Designing an antibody Fv against a Pseudomonas DUF6957 domain-containing protein

Target sequence: MDVKELVGQAWDALYSEGTPMPGCQLAEAEAVIEVQRRFPRKPYCLVRQWALIDLECPAAALTLIERSGRRPTVVFAHCIVSDSAHRGPPGNWIRSTFEVSRDDSAGLFESRNTVYVLLGPGTRRTAPLGVVMSIH

Starting Fv: VH: QVQLVQSGAEVKKPGASVKVSCKASGYTFTNDYINWMRQAPGQGLEWMGWINLKNGYATYADKFQGRVTFTLDTSISTAYMELSRLRSDDTAVYYCARREGPLTFLEYWGQGTLVTVSS VL: DVVMTQSPLSLPVTLGQPASISCRSSQSDPELFPRFYRHWYLQKPGQSPQLLIYLASKRLSGVPDRFSGSGSGTDFTLKISRVEAEDVGVYYCMQARGGRYTFGQGTKLEIK

Co-folded model of the target and the binder:
Amino acid sequence: MDVKELVGQAWDALYSEGTPMPGCQLAEAEAVIEVQRRFPRKPYCLVRQWALIDLECPAAALTLIERSGRRPTVVFAHCIVSDSAHRGPPGNWIRSTFEVSRDDSAGLFESRNTVYVLLGPGTRRTAPLGVVMSIH
Amino acid sequence: QVQLVQSGAEVKKPGASVKVSCKASGYTFTNDYINWMRQAPGQGLEWMGWINLKNGYATYADKFQGRVTFTLDTSISTAYMELSRLRSDDTAVYYCARREGPLTFLEYWGQGTLVTVSS
Amino acid sequence: DVVMTQSPLSLPVTLGQPASISCRSSQSDPELFPRFYRHWYLQKPGQSPQLLIYLASKRLSGVPDRFSGSGSGTDFTLKISRVEAEDVGVYYCMQARGGRYTFGQGTKLEIK
Repeated sequence: MDVKELVGQAWDALYSEGTPMPGCQLAEAEAVIEVQRRFPRKPYCLVRQWALIDLECPAAALTLIERSGRRPTVVFAHCIVSDSAHRGPPGNWIRSTFEVSRDDSAGLFESRNTVYVLLGPGTRRTAPLGVVMSIH
Repeated sequence: QVQLVQSGAEVKKPGASVKVSCKASGYTFTNDYINWMRQAPGQGLEWMGWINLKNGYATYADKFQGRVTFTLDTSISTAYMELSRLRSDDTAVYYCARREGPLTFLEYWGQGTLVTVSS
Repeated sequence: DVVMTQSPLSLPVTLGQPASISCRSSQSDPELFPRFYRHWYLQKPGQSPQLLIYLASKRLSGVPDRFSGSGSGTDFTLKISRVEAEDVGVYYCMQARGGRYTFGQGTKLEIK
């Protein structure tokens, strides 16, 4: 796969249509309280304009992810609202590492080191592992 | 094709500021970044930070926090790097670089701008 | 903070002989797929750096197949199977992680 083809697939992963999902319906302040109640020792990141991306993996890669206690799903968000670890300014985009757990009714996505609060509506879609992992 | 053309060489005294421009031409994707690097004479490349072309937000490497500012003028497709309180060890070639799309590698580099800081 | 250590820093090579450059990340927290965050650049004398290898092992269009990249974990390698005069320059590895870029110190390849 050359660079031009990879770029096209990366844009598709970030911007293609997906299945709508409702996300967290709480106001921002209430969402912070809830994530801190559920995960009191873990950094959190509130995001908007998010997508769950299910990763199309070769069997060997899937095995590695699952043996690490995770699932082949990440969150991509176009807009950081706030980040308890101060990793970037508001308005920047972010991609999580692999899913440890997820509560779709509460709009919570747990990665190894961070809980993402998925504020308001988002989408779910599928994309190749190698394409998604190449995104900055 | 994408080209990055930087402003010309500068000579500055210690304590001054310098502003280097990086003009982009060609078709580019939205939601992308301009990265700034520098290279002191005989030394390696050092990443200084990036600016998001869509929203103008910047991230700076810790070493440069408080001394460097990245800005944009989208009407002329130009990014700027301003480094203040210059010291003699800021003498370097400064590069802008841009990736194509949202990818992690830097495919397009400017020609470099030599900034010399001497008394 | 991450340090990328290249070895060797100076690499004199006889024309037609192989060359190998290593790059080690100080990051002890292993990434499952670190190959997606490792890239190699060549800076020829008097020029800007140019992308050579991306995603650890993929050659940019126009890069000769005598160049190969490999590695896993924290350890990555660039190899040149038969060095030619046009390969002279400084080679940099780069890690892109956590929204930050880190370059190795550079390896100066020279013909001896």

The site combined the target's N-terminal helix (V3 to Y15), the loop around P89 and W93, a hydrophobic patch formed by A61, I65, F98 and L129, and the C-terminal stretch ending at H136. In the starting model, CDR-H3 lay against the N-terminal helix and made backbone hydrogen bonds to S134 and H136. CDR-H1 and CDR-H2 reached W93 and P89, while CDR-L1 covered the hydrophobic patch.

Binder residues are marked HC (heavy chain) or LC (light chain), and unmarked residues belong to the target. Numbering is sequential along each chain. Each step mutated the working design, meaning the best one up to that point. All structures and effects were predicted by computation and judged at the interface; none was measured.

1. LC P30D gave a large predicted gain and became the working design. The proline, in CDR-L1, had made no lasting contact with the target. The aspartate formed salt bridges with R70 and R112, rested against R112 and added a backbone hydrogen bond to R70. Placing a carboxylate beside these arginines probably far outweighed the lost contact between HC N31 and W11.

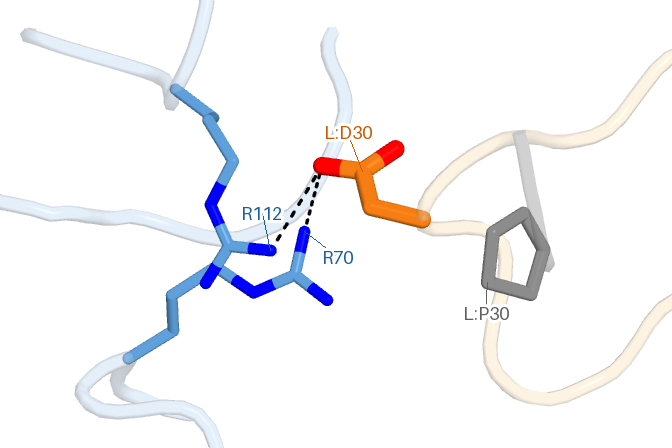
LC P30D beside R70 and R112, with the old side chain in gray, the new one in orange and target residues in blue. Dashes in these pictures mark polar contacts in a single prediction; some don't hold up in repeat predictions, and the text doesn't count them.

2. With HC L103G and LC D30Q, predicted affinity decreased sharply, and both were discarded. HC L103 had packed against L6, V7 and S134, and LC D30 had paired with the arginines. The variant could not be placed reliably on the target, so its contacts were unknown. Losing either a hydrophobic anchor or the negative charge could have been responsible.

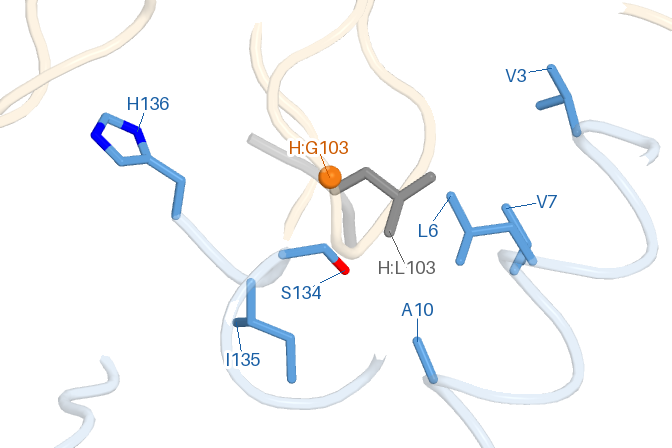
HC L103G, shown with L6, V7, S134 and neighboring target residues.

3. The pair HC Y57V and HC E107Q outperformed the working design in silico and was carried forward. In CDR-H2, the tyrosine had covered P89 and P90, whereas the smaller valine met only P89. HC 107, in CDR-H3, made no persistent contact as either residue, and LC Y54 lost its hydrogen bond to the M1 backbone. These contacts did not explain the gain or show which mutation supplied it.

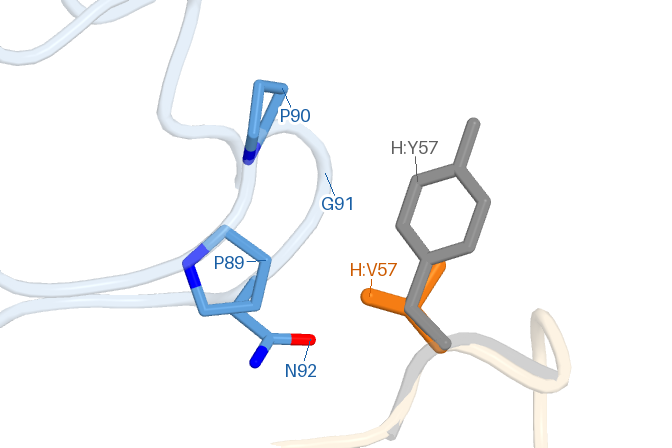
HC Y57V next to the target loop from P89 to N92.

4. Combining HC A58T, HC P102F and LC E31D brought a predicted loss, and none was kept. HC P102, in CDR-H3, had sat against A10, W11 and L14. The phenylalanine contacted W11, L14, Y15 and I135 and preserved the backbone hydrogen bond with H136. HC 58 gave up a faint contact with P89, and LC 31 stayed off the target. Elsewhere, HC V57 reached N92 and LC Y54 recovered its bond to M1, so the contacts offered no clear cause for the loss.

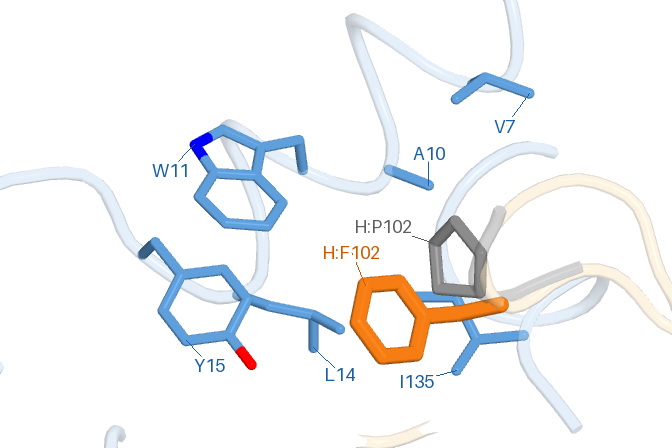
HC P102F among A10, W11, L14, Y15 and I135.

5. HC F29Y, LC E31D and LC F36Y left predicted affinity about the same, so the working design stood. The new CDR-H1 tyrosine reached W11, where the phenylalanine had had no stable partner. LC 31 again made no contact, and either ring at LC 36 lay over G130 and M133. The added packing brought no net benefit in this combination.

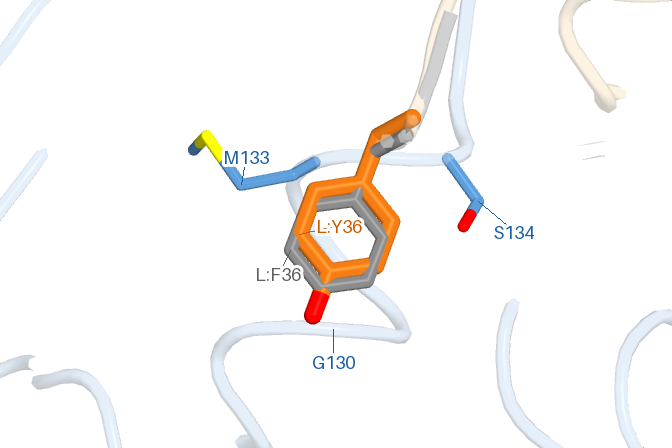
LC F36Y with G130, M133 and S134.

6. LC F36Y alone also performed on a par with the working design in silico and was not adopted. Tyrosine covered G130 and M133 just as phenylalanine had. In this setting the ring seemed to do the work, and the hydroxyl was simply tolerated.

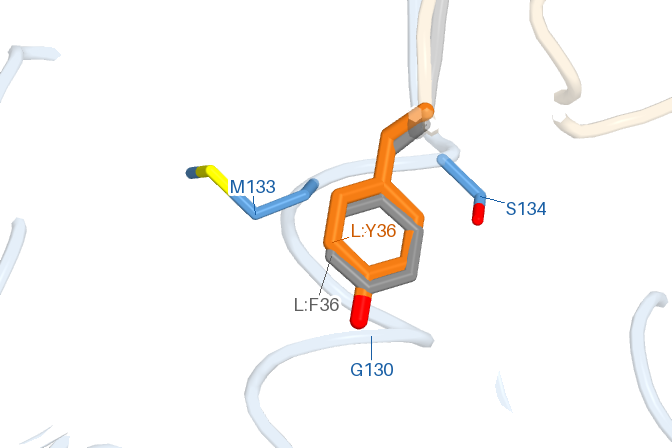
The single mutation LC F36Y beside G130, M133 and S134.

7. Predicted affinity was much lower with HC E100V and LC F33M, and the pair was dropped. Valine kept the glutamate's contacts with V3 and V7, and methionine kept the phenylalanine's with A61, I65, F98 and L129. LC L32 even gained S68 and R70, so missing contacts could not account for the result. A flexible methionine may have filled the patch less well than a rigid ring, or a branched, uncharged valine may have suited CDR-H3 poorly.

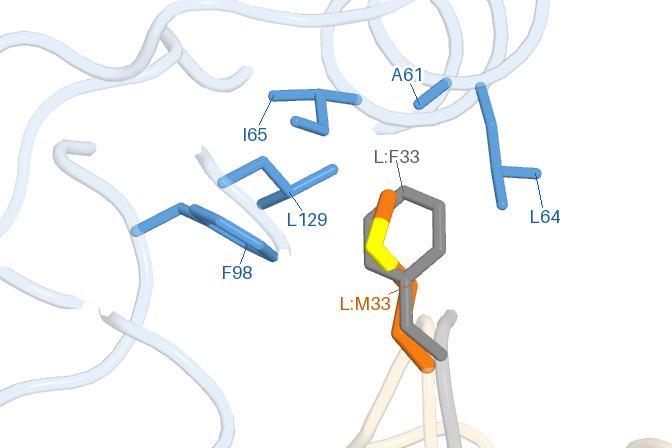
LC F33M against A61, L64, I65, F98 and L129.

8. A large predicted loss followed HC E100G, HC T104I, LC F33L and LC Y37F, leaving the working design unchanged. Beforehand, HC E100 had leaned on V3 and V7, HC T104 had run along S134 to H136 with a backbone bond to S134, LC F33 had occupied the hydrophobic patch, and LC Y37 had grazed M133. No trustworthy binding mode emerged for the variant. As in step 7, HC E100 and LC F33 were replaced together, hinting that at least one of them mattered.

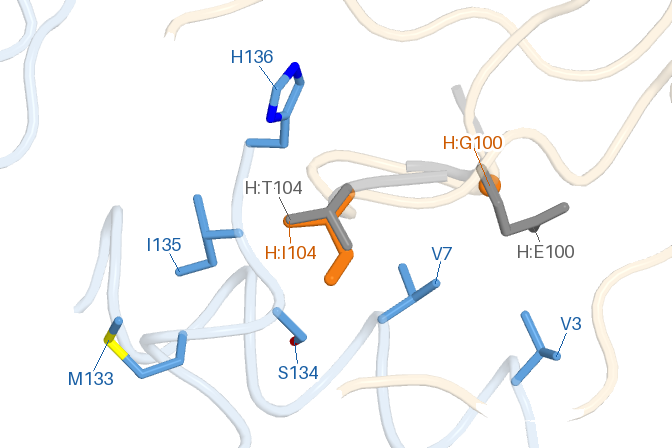
HC T104I and HC E100G, with V3, V7 and the stretch from M133 to H136.

9. With HC P102F, HC T104P and LC F36Y, predicted affinity increased, and all three entered the working design. Unlike the proline it replaced, HC F102 lay away from A10 and W11, settling among L14, Y15, F76, W93 and I135 while keeping the backbone bond with H136. HC P104, lacking an amide hydrogen, lost the threonine's bond to S134 but still packed against H136. LC Y36 stayed on G130 and M133 and gained a backbone bond to H136. HC N55 bonded to N92, and H136 traded HC W50, HC R99 and LC Y101 for LC Y37. Since HC P102F had appeared in a losing set and LC F36Y had been neutral, the new proline may have shaped the loop so that the phenylalanine could reach F76 and W93.

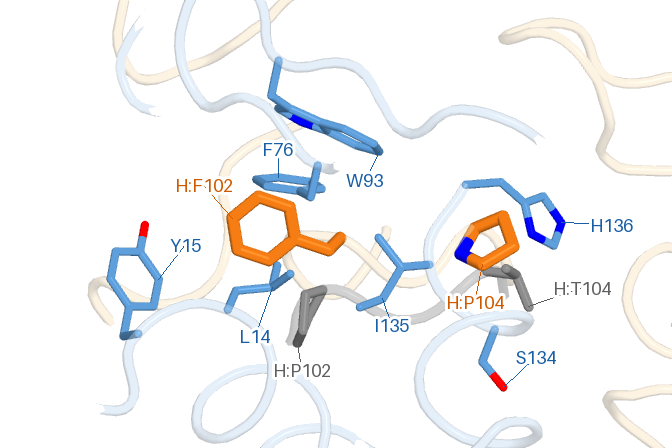
HC P102F and HC T104P with L14, Y15, F76, W93 and S134 to H136.

10. HC L103I with LC Y37S produced no appreciable predicted change, and neither was retained. Isoleucine held the leucine's contacts with L6, V7 and S134 and added A10, while serine only brushed H136, where the tyrosine had packed. H136 lost backbone bonds with LC Y36 and LC A96 but regained a hydrogen bond from HC R99. The exchanges appeared to balance, suggesting that HC 103 could accept either aliphatic side chain.

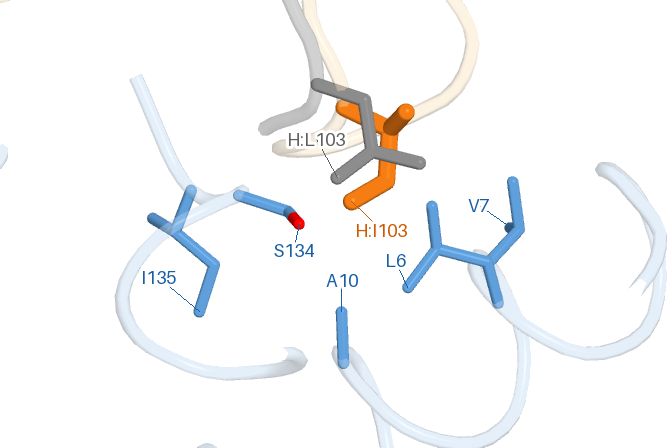
HC L103I surrounded by L6, V7, A10, S134 and I135.

11. On its own, LC D30Y underperformed by a wide margin in silico, so the aspartate stayed. The salt bridge to R112 disappeared, the tyrosine made only a glancing contact with H136, and the Fv shifted on the target. Hydrogen bonds from HC N55, LC Y36 and LC Y54 were lost as well. Together with step 1, this suggested that a small acidic residue here helped position the whole binder, a role that a bulky neutral ring could not fill.

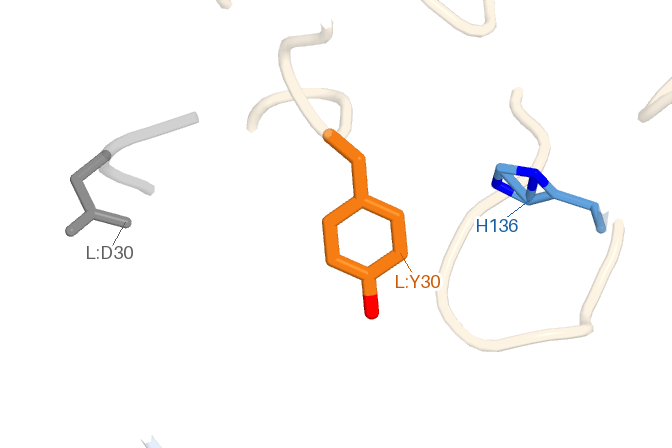
LC D30Y and H136, with the old binder superimposed on the new pose.

12. Predicted affinity was lower after HC E100Y and HC F102Q, which were set aside. The tyrosine added V3 to the glutamate's contact with V7. The glutamine kept L14, F76, W93, I135 and the backbone bond with H136 but lost Y15, while HC P104 and LC Y36 let go of H136. A polar amide was probably a poorer match for this largely aromatic pocket, although its effect could not be separated from that of HC E100Y.

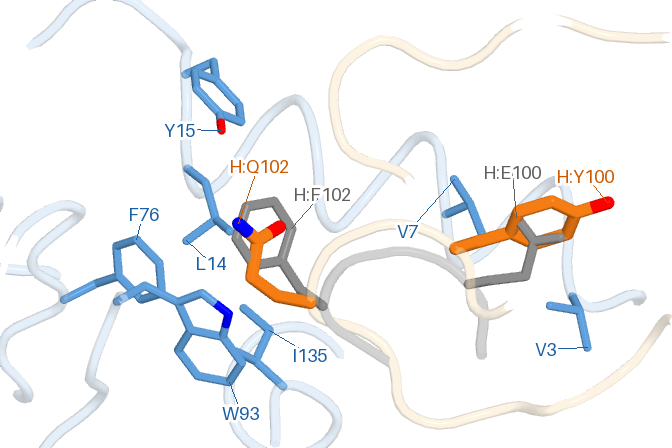
HC F102Q and HC E100Y with V3, V7, L14, Y15, F76, W93 and I135.

13. The set HC F102S, LC D30E, LC E31Y and LC Y54F caused a steep predicted loss and was rejected. The modelled complex was too uncertain to read new contacts from. Serine removed the ring that had filled the pocket, and phenylalanine removed the hydroxyl of LC Y54, a framework residue that had bonded to the M1 backbone. Glutamate lengthened the side chain that had paired with R112, and tyrosine added bulk where LC E31 had skimmed M133. Any of these could have contributed.

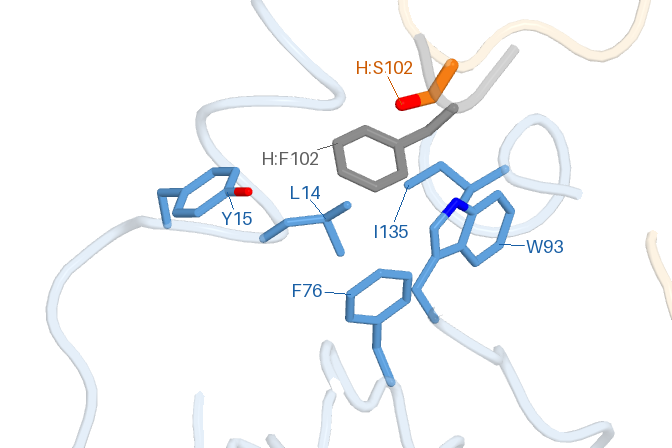
HC F102S with L14, Y15, F76, W93 and I135, the variant superimposed on the earlier design's pose.

14. HC F29Y, HC N31G, LC K58N and LC G98Q together yielded a predicted gain and formed the new working design. HC Y29 packed against V7 and HC G31 lightly touched W93, where neither predecessor had held a contact. LC 58 remained at the fringe of M1, and LC 98 stayed clear of the target. Elsewhere, HC Y33 gained W93, HC N55 bonded to the G91 backbone and LC F33 reached M133. Glycine may have let CDR-H1 settle closer, but no single mutation could be credited, and HC F29Y had been part of a neutral set in step 5.

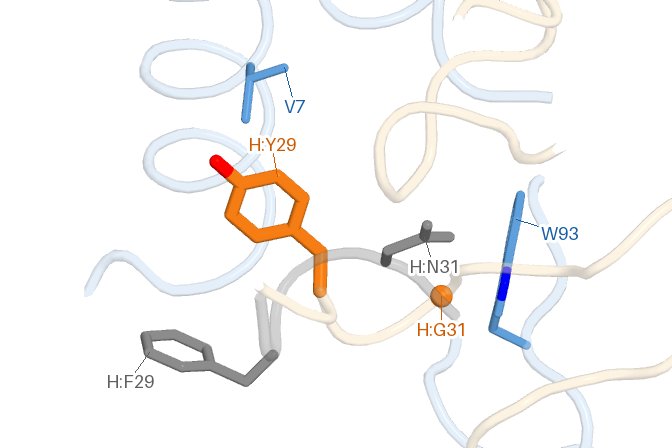
HC N31G and HC F29Y near V7 and W93, with the old binder superimposed on the new pose.

15. When HC P104L was made alone, predicted affinity decreased greatly, and the proline was kept. Leucine still packed against H136 and restored the backbone bond with S134. However, HC F102 moved from F76 and W93 toward W11 and lost its own backbone bond with H136. Its ring had lain similarly in step 4, when HC 104 was threonine. The proline's value therefore seemed to lie in holding the loop in a shape that seated HC F102.

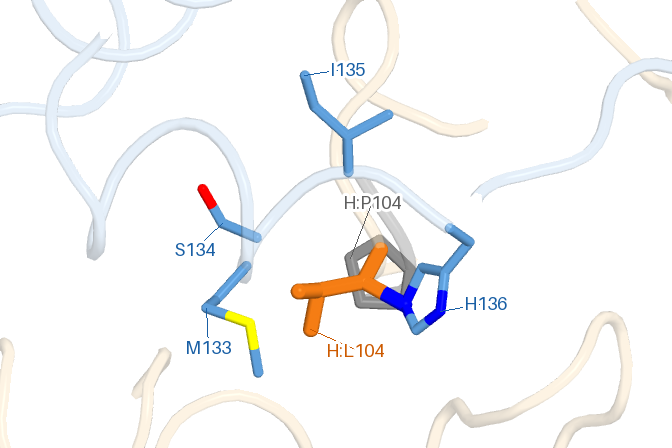
HC P104L alongside M133, S134, I135 and H136.

16. The variant carrying HC G31V, HC N55Q, HC Q107L and LC Y36D strongly underperformed in silico and went no further. The longer glutamine at HC 55 lost the asparagine's hydrogen bonds to G91 and N92. Aspartate at LC 36 gave up both the ring's packing on G130 and M133 and the backbone bond to H136. HC 31 exchanged a marginal contact with W93 for equally slight ones with W11 and Y15, and HC 107 remained at the edge of V3. The changes at HC 55 and LC 36 were the likeliest causes, though neither was isolated.

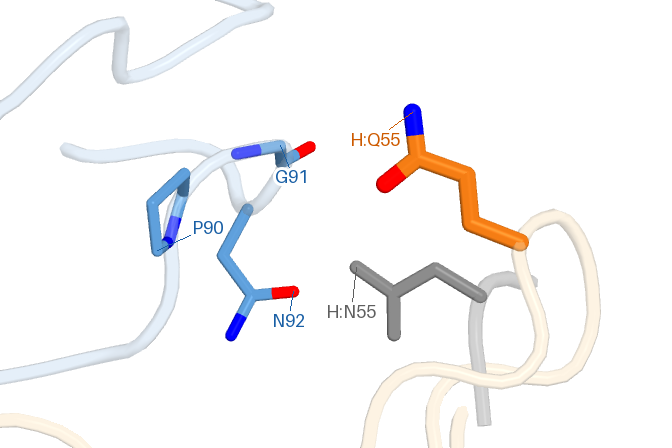
HC N55Q beside P90, G91 and N92.

17. HC Y29F, HC L103I, HC P104S and LC Y36F resulted in lower predicted affinity and were not taken up. Without its hydroxyl, HC 29 no longer reached V7, while LC F36 kept G130 and M133 but lost the backbone bond to H136. Isoleucine matched the leucine's contacts. Serine at HC 104 regained the S134 backbone bond but stopped packing against H136. Several small losses may have added up, and restoring the S134 bond again failed to compensate.

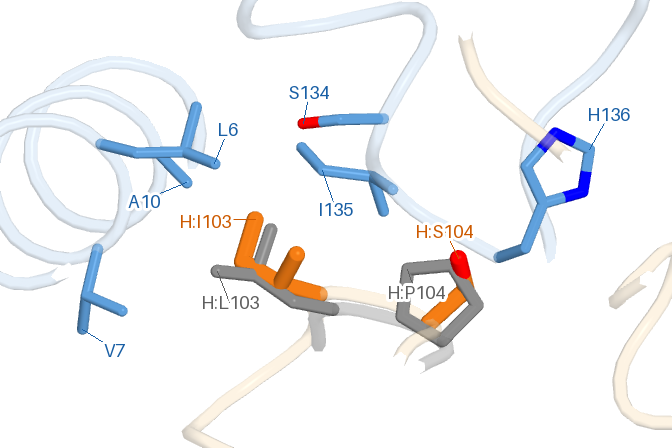
HC L103I and HC P104S with L6, V7, A10 and S134 to H136.

The best design overall came from step 14, with a confidently modelled interface and much higher predicted affinity than the start. It carried HC F29Y, HC N31G, HC Y57V, HC P102F, HC T104P and HC E107Q, together with LC P30D, LC F36Y, LC K58N and LC G98Q.

Final Fv: VH: QVQLVQSGAEVKKPGASVKVSCKASGYTYTGDYINWMRQAPGQGLEWMGWINLKNGVATYADKFQGRVTFTLDTSISTAYMELSRLRSDDTAVYYCARREGFLPFLQYWGQGTLVTVSS VL: DVVMTQSPLSLPVTLGQPASISCRSSQSDDELFPRYYRHWYLQKPGQSPQLLIYLASNRLSGVPDRFSGSGSGTDFTLKISRVEAEDVGVYYCMQARQGRYTFGQGTKLEIK

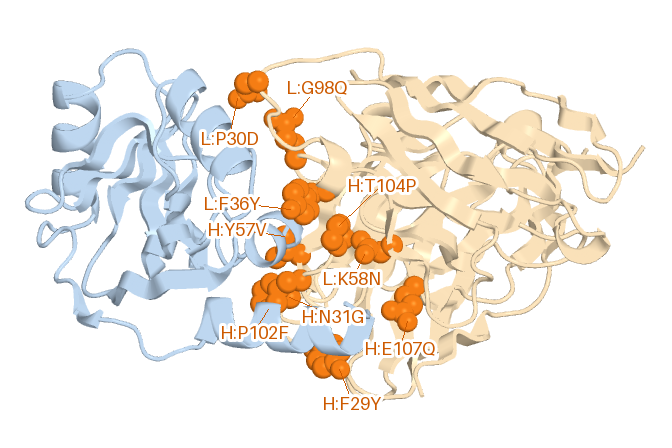
The final complex, with the target in pale blue, the binder in pale orange and side chains that differ from the start as orange spheres.

Against this target, the predictions favored a hydrophobic, conformationally restrained CDR-H3. That meant phenylalanine at HC 102 for the pocket of L14, Y15, F76, W93 and I135, paired with proline at HC 104, and leucine or isoleucine at HC 103 against L6, V7 and S134. In CDR-L1, the clearest preference was aspartate at LC 30, facing R70 and R112. Aromatic rings at LC 33 and LC 36 covered the hydrophobic patch and the surface at G130 and M133. Support for those rings, for glutamate at HC 100, for tyrosine at HC 29 and for asparagine at HC 55 beside G91 and N92 came from combined mutations and was less certain.

The predictions argued against removing the charge at LC 30 or replacing HC P104 once HC F102 was in place. More tentatively, they disfavored polar residues at HC 102, glycine at HC 103 and an acid at LC 36. A new contact was of little predicted value when it came at the cost of unseating these anchors.